# Designing a minibinder against YuxK

How can a small helical protein grip a surface that mixes greasy side chains, charged arginines and an exposed loop backbone? Burying the first is favorable, while covering the others costs them their water and calls for replacement partners. The site belongs to YuxK, a putative DCC family thiol-disulfide oxidoreductase from Actinomycetota.

Target sequence: MIAGRPLLVFDGDCAFCTTWARRGQRWLGLEHVEPWQFLDLDELGLTQDECEQAVQWVTDDGDHCAAEFAVIASLRHAGGVWAVLGSVMALPGIRQLAGVVYRLVAKYRHKLPGGTPACSLPRVDPD

Starting binder, 83 residues: DPLLIIHPFLHFFFVPDLIDLIENPEEYDENDLKQSEFFARIHEELSKILYKKGKISEKLFESFLKLYRIKMRVIRRIRRRRQ

A model of the two together, with the target as the first chain:
């Protein structure tokens, strides 16, 4: 599937990731939010490992960023109060803290309530 | 103090989550509800810590507690309707 841009890419096999990606989509009004499992990663310049490790943001220009930077970029894209939050997160010091928090949450995501994988996304597989 | 940074970010997401719970309860499956509860509880525990340290006023702390109680009541109502 070829998705429009800008694009938020998340790990669909991660229940925690899916929950927050879909909330983010509704709250920020993001037009394009897709699990990496439905995407042509080579076309996007991404790898499966990158998408499994962190959320990704693919810009109109075809560049991408990950983790706290993807969160910041999506907030700035949403505009309004969200853009203010994104700009505050981008400040030196705060950005590094956001990165640490992101890594800690990602490390323990399976131990968090609602973070246990409930099921994998359905695959359309002729084999 | 990293808590003075983390707590406002949690609060900034606390409010839209509560509004979304009230307006779009059908969008919240059980995993969504568990995560809303978890982050609401962390937000309230951090409010307690900041209040003990004298970093937030009693009035502000009581406001956070009131919001926490409202959110938990909304979540309980959603679960009850699904029974």

All structures and outcomes here are computed, and none is confirmed by experiment. Each round is compared with the reference, the best design so far. Substitutions are always in the binder.

## Round 1: methionine in place of Ile5, leucine in place of Phe9 and Phe38

Should these substitutions go into affinity maturation?

Prediction: No; they seem to undermine binding. On the first helix, Met5 keeps the old contacts, but Leu9 only grazes target Leu85, where phenylalanine covers Leu85, Met89 and Ile94. On the second, Leu38 loses target Leu112. Reduced hydrophobic coverage is a plausible cause.

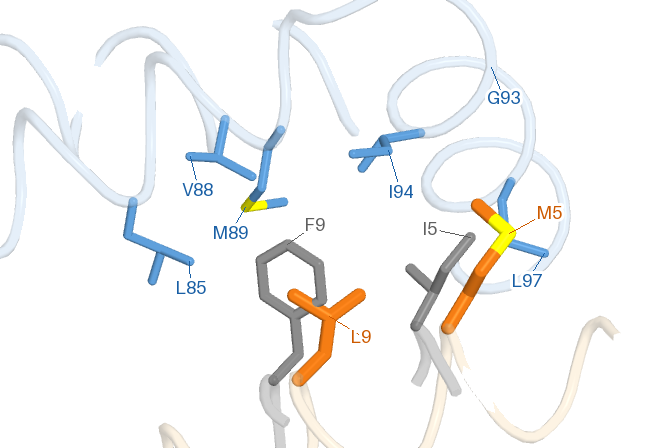
Leu9 and Met5 near target Leu85, Met89, Ile94 and Leu97, with old side chains gray, new ones orange and target residues blue. Each close-up shows one of several predicted models, with close polar atoms joined by dashes; the discussion ignores those that don't recur across predictions.

## Round 2: isoleucine in place of Gln35

How would this change the interaction?

Prediction: It likely wouldn't. This second-helix position trades hydrogen bonds to target Trp20 and the Gly114 backbone for wider packing that adds Trp20, Arg23 and Pro113. The effects may cancel, and the reference stays.

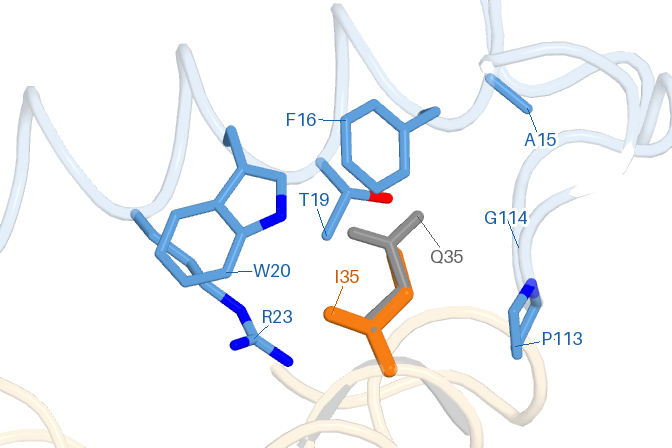
Ile35 with target Phe16, Thr19, Trp20, Arg23 and Pro113.

## Round 3: tryptophan in place of Phe12, methionine in place of Asn31, leucine in place of Phe39

What do these do to binding?

Prediction: They weaken it, and the complex has no reliable geometry. In the reference, Phe12 rests on target Val81, Trp82 and Leu85, Asn31 on Gly114, and Phe39 on Phe16 and Trp20. Resizing both aromatics may spoil the fit.

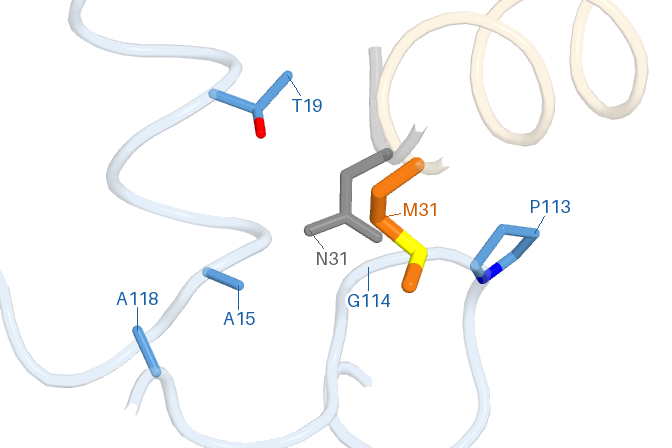
Met31 near target Thr19, Pro113 and Gly114.

## Round 4: asparagine in place of Asp17

Is this variant a stronger binder?

Prediction: No, it is weaker. Asn17 still lies against target Trp27 but loses the salt bridge to Arg23. Since the shape hardly changes, the negative charge probably matters.

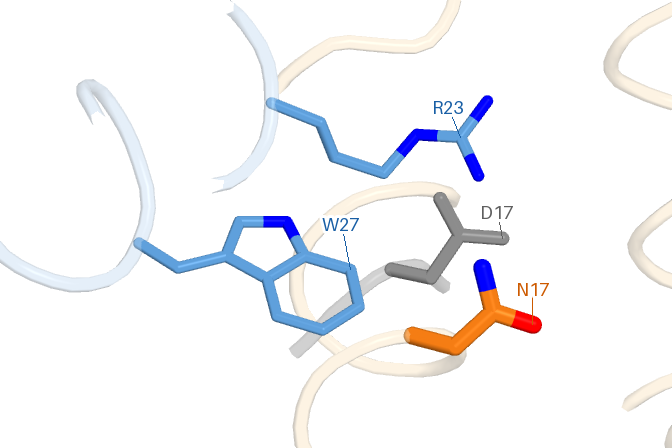
Asn17 with target Arg23 and Trp27.

## Round 5: aspartate in place of Phe9 and Ser36, asparagine in place of Leu33

Should this set be carried forward?

Prediction: No; it seems to undermine binding severely, leaving the placement uncertain. Burying a charge in Phe9's hydrophobic patch would be costly. However, Ser36, which hydrogen-bonds to target Arg23, and Leu33, which brushes it, also change.

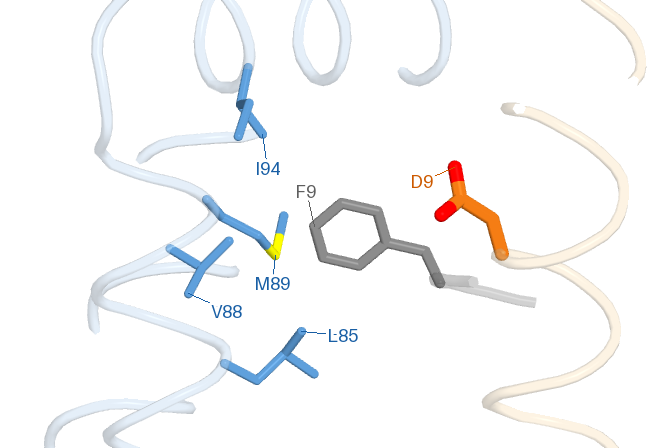
Asp9 with target Leu85, Val88, Met89 and Ile94.

## Round 6: proline in place of Phe12, tryptophan in place of Tyr28, lysine in place of Asp32

How would these change the interaction?

Prediction: They would weaken it greatly, with no dependable docking. Proline removes an aromatic contact and can disrupt the first helix, while lysine puts a positive charge where Asp32 pairs with target Arg23. Either could be responsible, as could the bulkier loop residue 28.

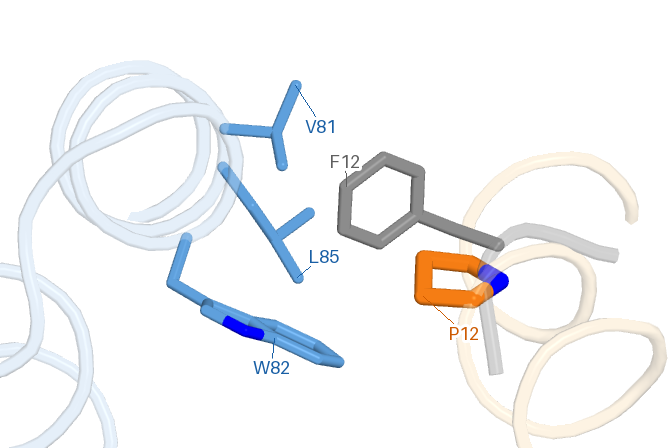
Pro12 near target Val81, Trp82 and Leu85, with the variant laid onto the earlier design's pose.

## Round 7: threonine in place of Gln35

What does this do to binding?

Prediction: Nothing notable; binding holds steady, and the reference stays. Thr35 gives up target Phe16 but packs against Thr19, Trp20 and Arg23 and hydrogen-bonds to the backbone of Pro113 and Gly114. Quite different neutral side chains seem to fit here.

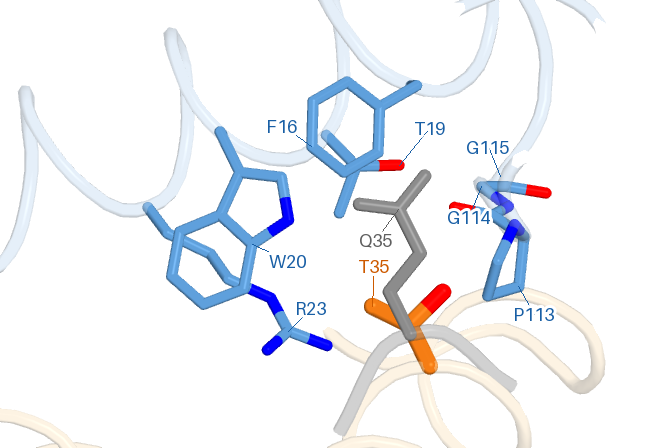
Thr35 with target Thr19, Trp20, Arg23, Pro113 and Gly114.

## Round 8: asparagine in place of Tyr28

Is this variant a stronger binder?

Prediction: Yes, stronger, and it becomes the reference. The loop tyrosine only skims target Arg23, Arg26 and Trp27, whereas asparagine hydrogen-bonds to Arg23. That may explain the gain, though the trade is mixed: binder Asp32 exchanges its Arg23 salt bridge for a hydrogen bond to Thr19, and binder Asp20 loses its hydrogen bond to Trp27.

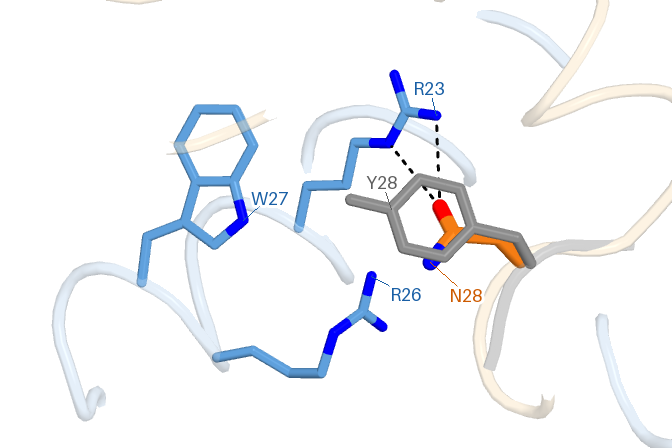
Asn28 with target Arg23, Arg26 and Trp27.

## Round 9: glutamate in place of Phe9, arginine in place of Glu26, glutamine in place of Lys34

Should these go into affinity maturation?

Prediction: No; they seem to undermine binding. Glu9 makes only glancing contact with target Met89 and Ile94, the likeliest cause. Gln34 gains a hydrogen bond to the target's Gly114 backbone, and binder position 26 has no lasting contact either way.

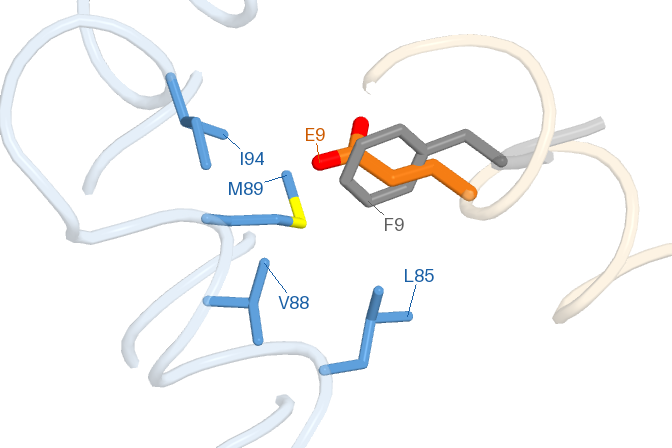
Glu9 with target Leu85, Val88, Met89 and Ile94.

## Round 10: glutamine in place of Ser36

How would this change the interaction?

Prediction: It would weaken it greatly, leaving no trustworthy arrangement. Serine hydrogen-bonds to target Arg23 from the second helix. Glutamine is also polar, so its extra length may be the problem.

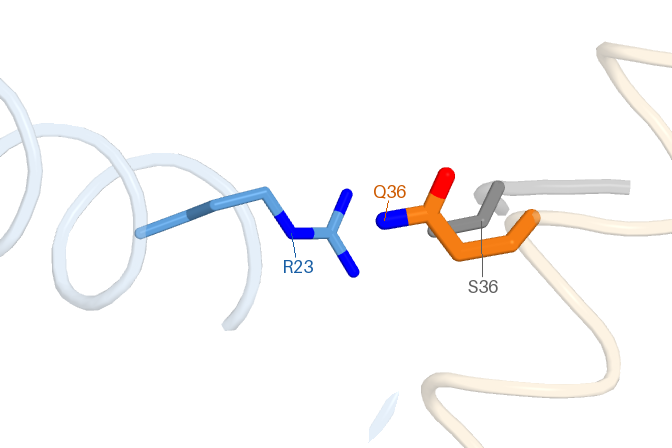
Gln36 with target Arg23.

## Round 11: threonine in place of Ile5, tyrosine in place of Phe13, aspartate in place of Glu27

What do these do to binding?

Prediction: They weaken it. Tyr13 reaches target Trp20 and hydrogen-bonds to Arg23 but leaves Trp82 and Leu85, while binder Phe12 loses Val81 and Trp82. The shorter Asp27 drops target Arg26, and Thr5 still packs. The new hydrogen bond apparently cannot repay these losses.

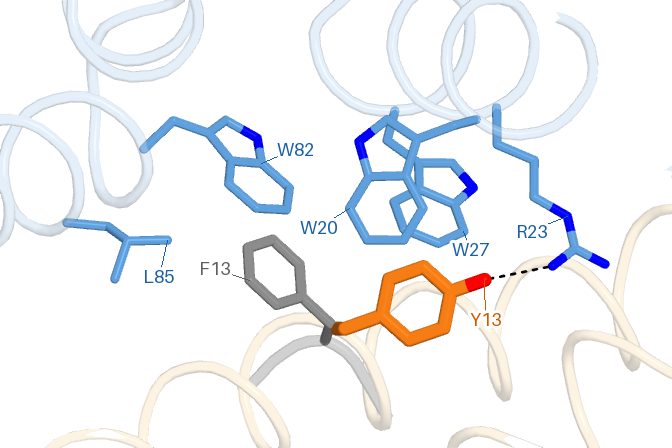
Tyr13 with target Trp20, Arg23, Trp27, Trp82 and Leu85.

## Round 12: glutamate in place of Gln35

Is this variant a stronger binder?

Prediction: No, it is far weaker, and its position is unresolved. The reference's Gln35 packs against target Phe16 and Thr19 and hydrogen-bonds to the Pro113 backbone. Glutamate has a similar shape but cannot donate that bond. Since isoleucine cannot either and is tolerated, buried charge is the likelier problem.

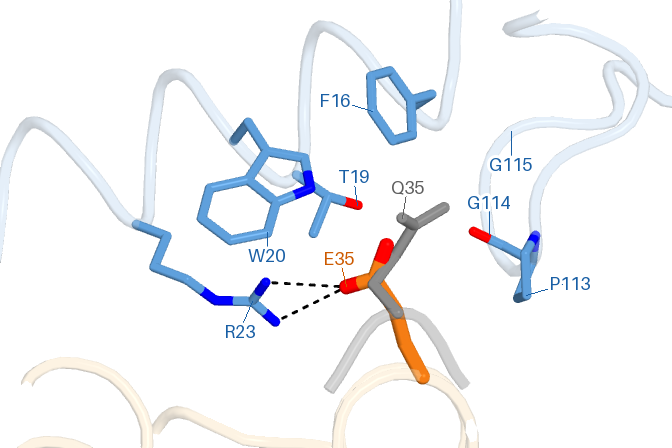
Glu35 with target Phe16, Thr19, Trp20 and Pro113.

## Round 13: alanine in place of Pro16 and Lys34, tyrosine in place of Asn28

Should this set be carried forward?

Prediction: Yes; it seems to boost binding and becomes the reference. Ala16 keeps contact with target Trp27 and Trp82, and Ala34 with Pro113. Tyr28 returns, along with the bonds lost in round 8, and binder Glu27 gains a salt bridge to Arg26. Replacing proline may steady the first helix, but no variant isolates that effect.

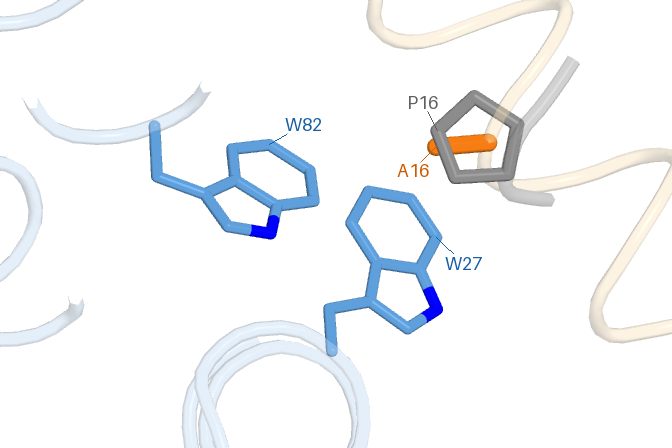
Ala16 with target Trp27 and Trp82.

## Round 14: isoleucine in place of Gln35, lysine in place of Glu44, alanine in place of Ser47

How would these change the interaction?

Prediction: They would strengthen it, giving a new reference. Ile35 replaces hydrogen bonding with packing against target Phe16, Thr19, Trp20 and Pro113. Positions 44 and 47, farther along the second helix, make no stable target contact. Isoleucine alone is neutral in round 2, so contacts do not settle the source of the gain.

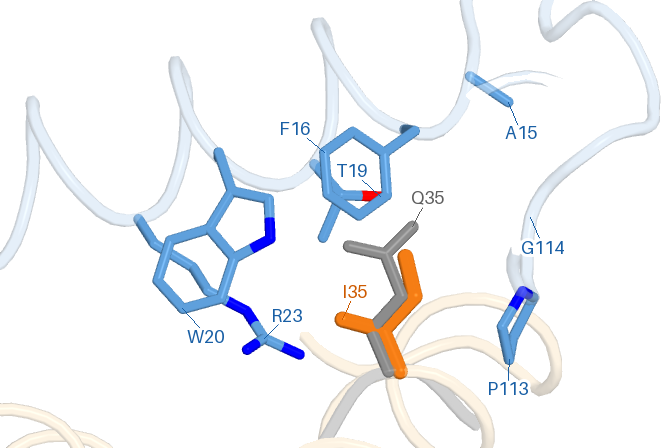
Ile35 with target Phe16, Thr19, Trp20 and Pro113.

## Round 15: alanine in place of Glu27, valine in place of Tyr28, leucine in place of Phe39

What do these do to binding?

Prediction: They weaken it sharply. Ala27 loses the salt bridge to target Arg26, Val28 merely brushes that arginine, and Leu39 keeps Trp20 but loses Phe16. Binder Asp32 picks up Arg26, apparently without making up the difference.

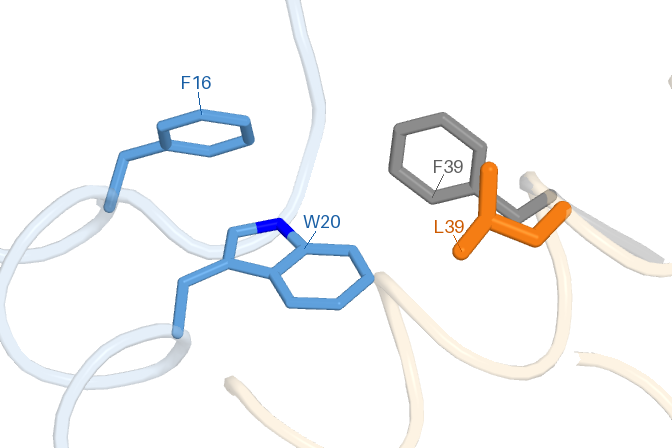
Leu39 with target Phe16 and Trp20.

## Round 16: alanine in place of Pro2, tyrosine in place of Phe9, valine in place of Phe12

Is this variant a stronger binder?

Prediction: No, it is far weaker. Tyr9 hydrogen-bonds to the backbone of target Leu85 and Met89 but loses Val88 and Ile94. Val12 loses Val81, while Ala2 keeps Leu97. Thinner hydrophobic packing again looks costly.

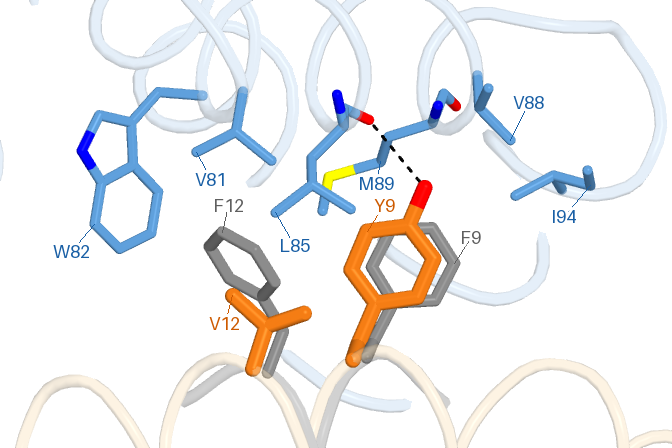
Tyr9 and Val12 with target Val81, Trp82, Leu85, Val88, Met89 and Ile94.

## Round 17: valine in place of Ile5

Should this go into affinity maturation?

Prediction: Optional; binding seems unaffected, and the reference stays. Valine reaches target Ile94 and Leu97 just as isoleucine does, so the extra carbon appears dispensable.

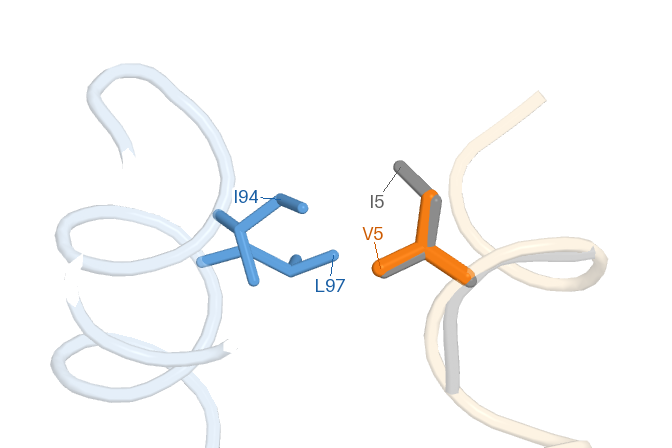
Val5 with target Ile94 and Leu97.

## What this target wants

The best design comes from round 14 and differs from the start by Ala16, Ala34, Ile35, Lys44 and Ala47. It is predicted to bind far better, with a confidently modelled interface.

Final binder: DPLLIIHPFLHFFFVADLIDLIENPEEYDENDLAISEFFARIHKELAKILYKKGKISEKLFESFLKLYRIKMRVIRRIRRRRQ

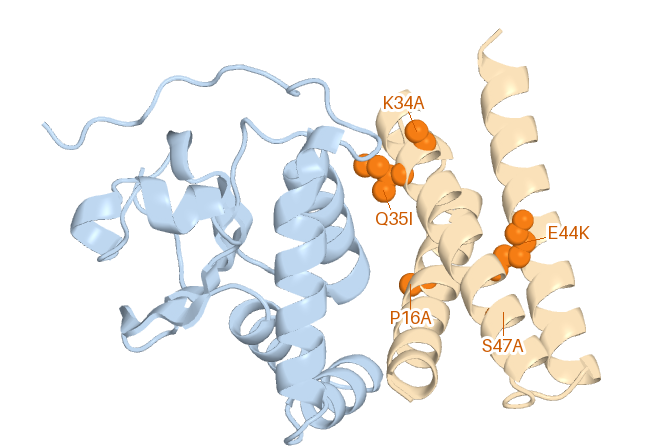
The whole final complex, with the target pale blue, the binder pale orange and side chains that differ from the start as orange spheres.

The predictions favor phenylalanines at binder positions 9, 12 and 13, covering the target's hydrophobic surface from Trp27 and Val81 to Ile94, and at 38 and 39, against Leu112, Pro113, Phe16 and Trp20. Every variant replacing one fares worse, though always with other substitutions present. Position 5 accepts isoleucine or valine, and alanine fits at 16 and 34.

Around target Arg23 and Arg26, the predictions favor acidic partners: Asp17 most clearly, alongside binder Asp20, Glu27 and Asp32. Position 36 suits the small, polar serine, and 35 takes a neutral side chain, whether isoleucine, threonine or glutamine. They argue against charge at 9 or 35, glutamine at 36, and trading aromatic packing for a hydrogen bond.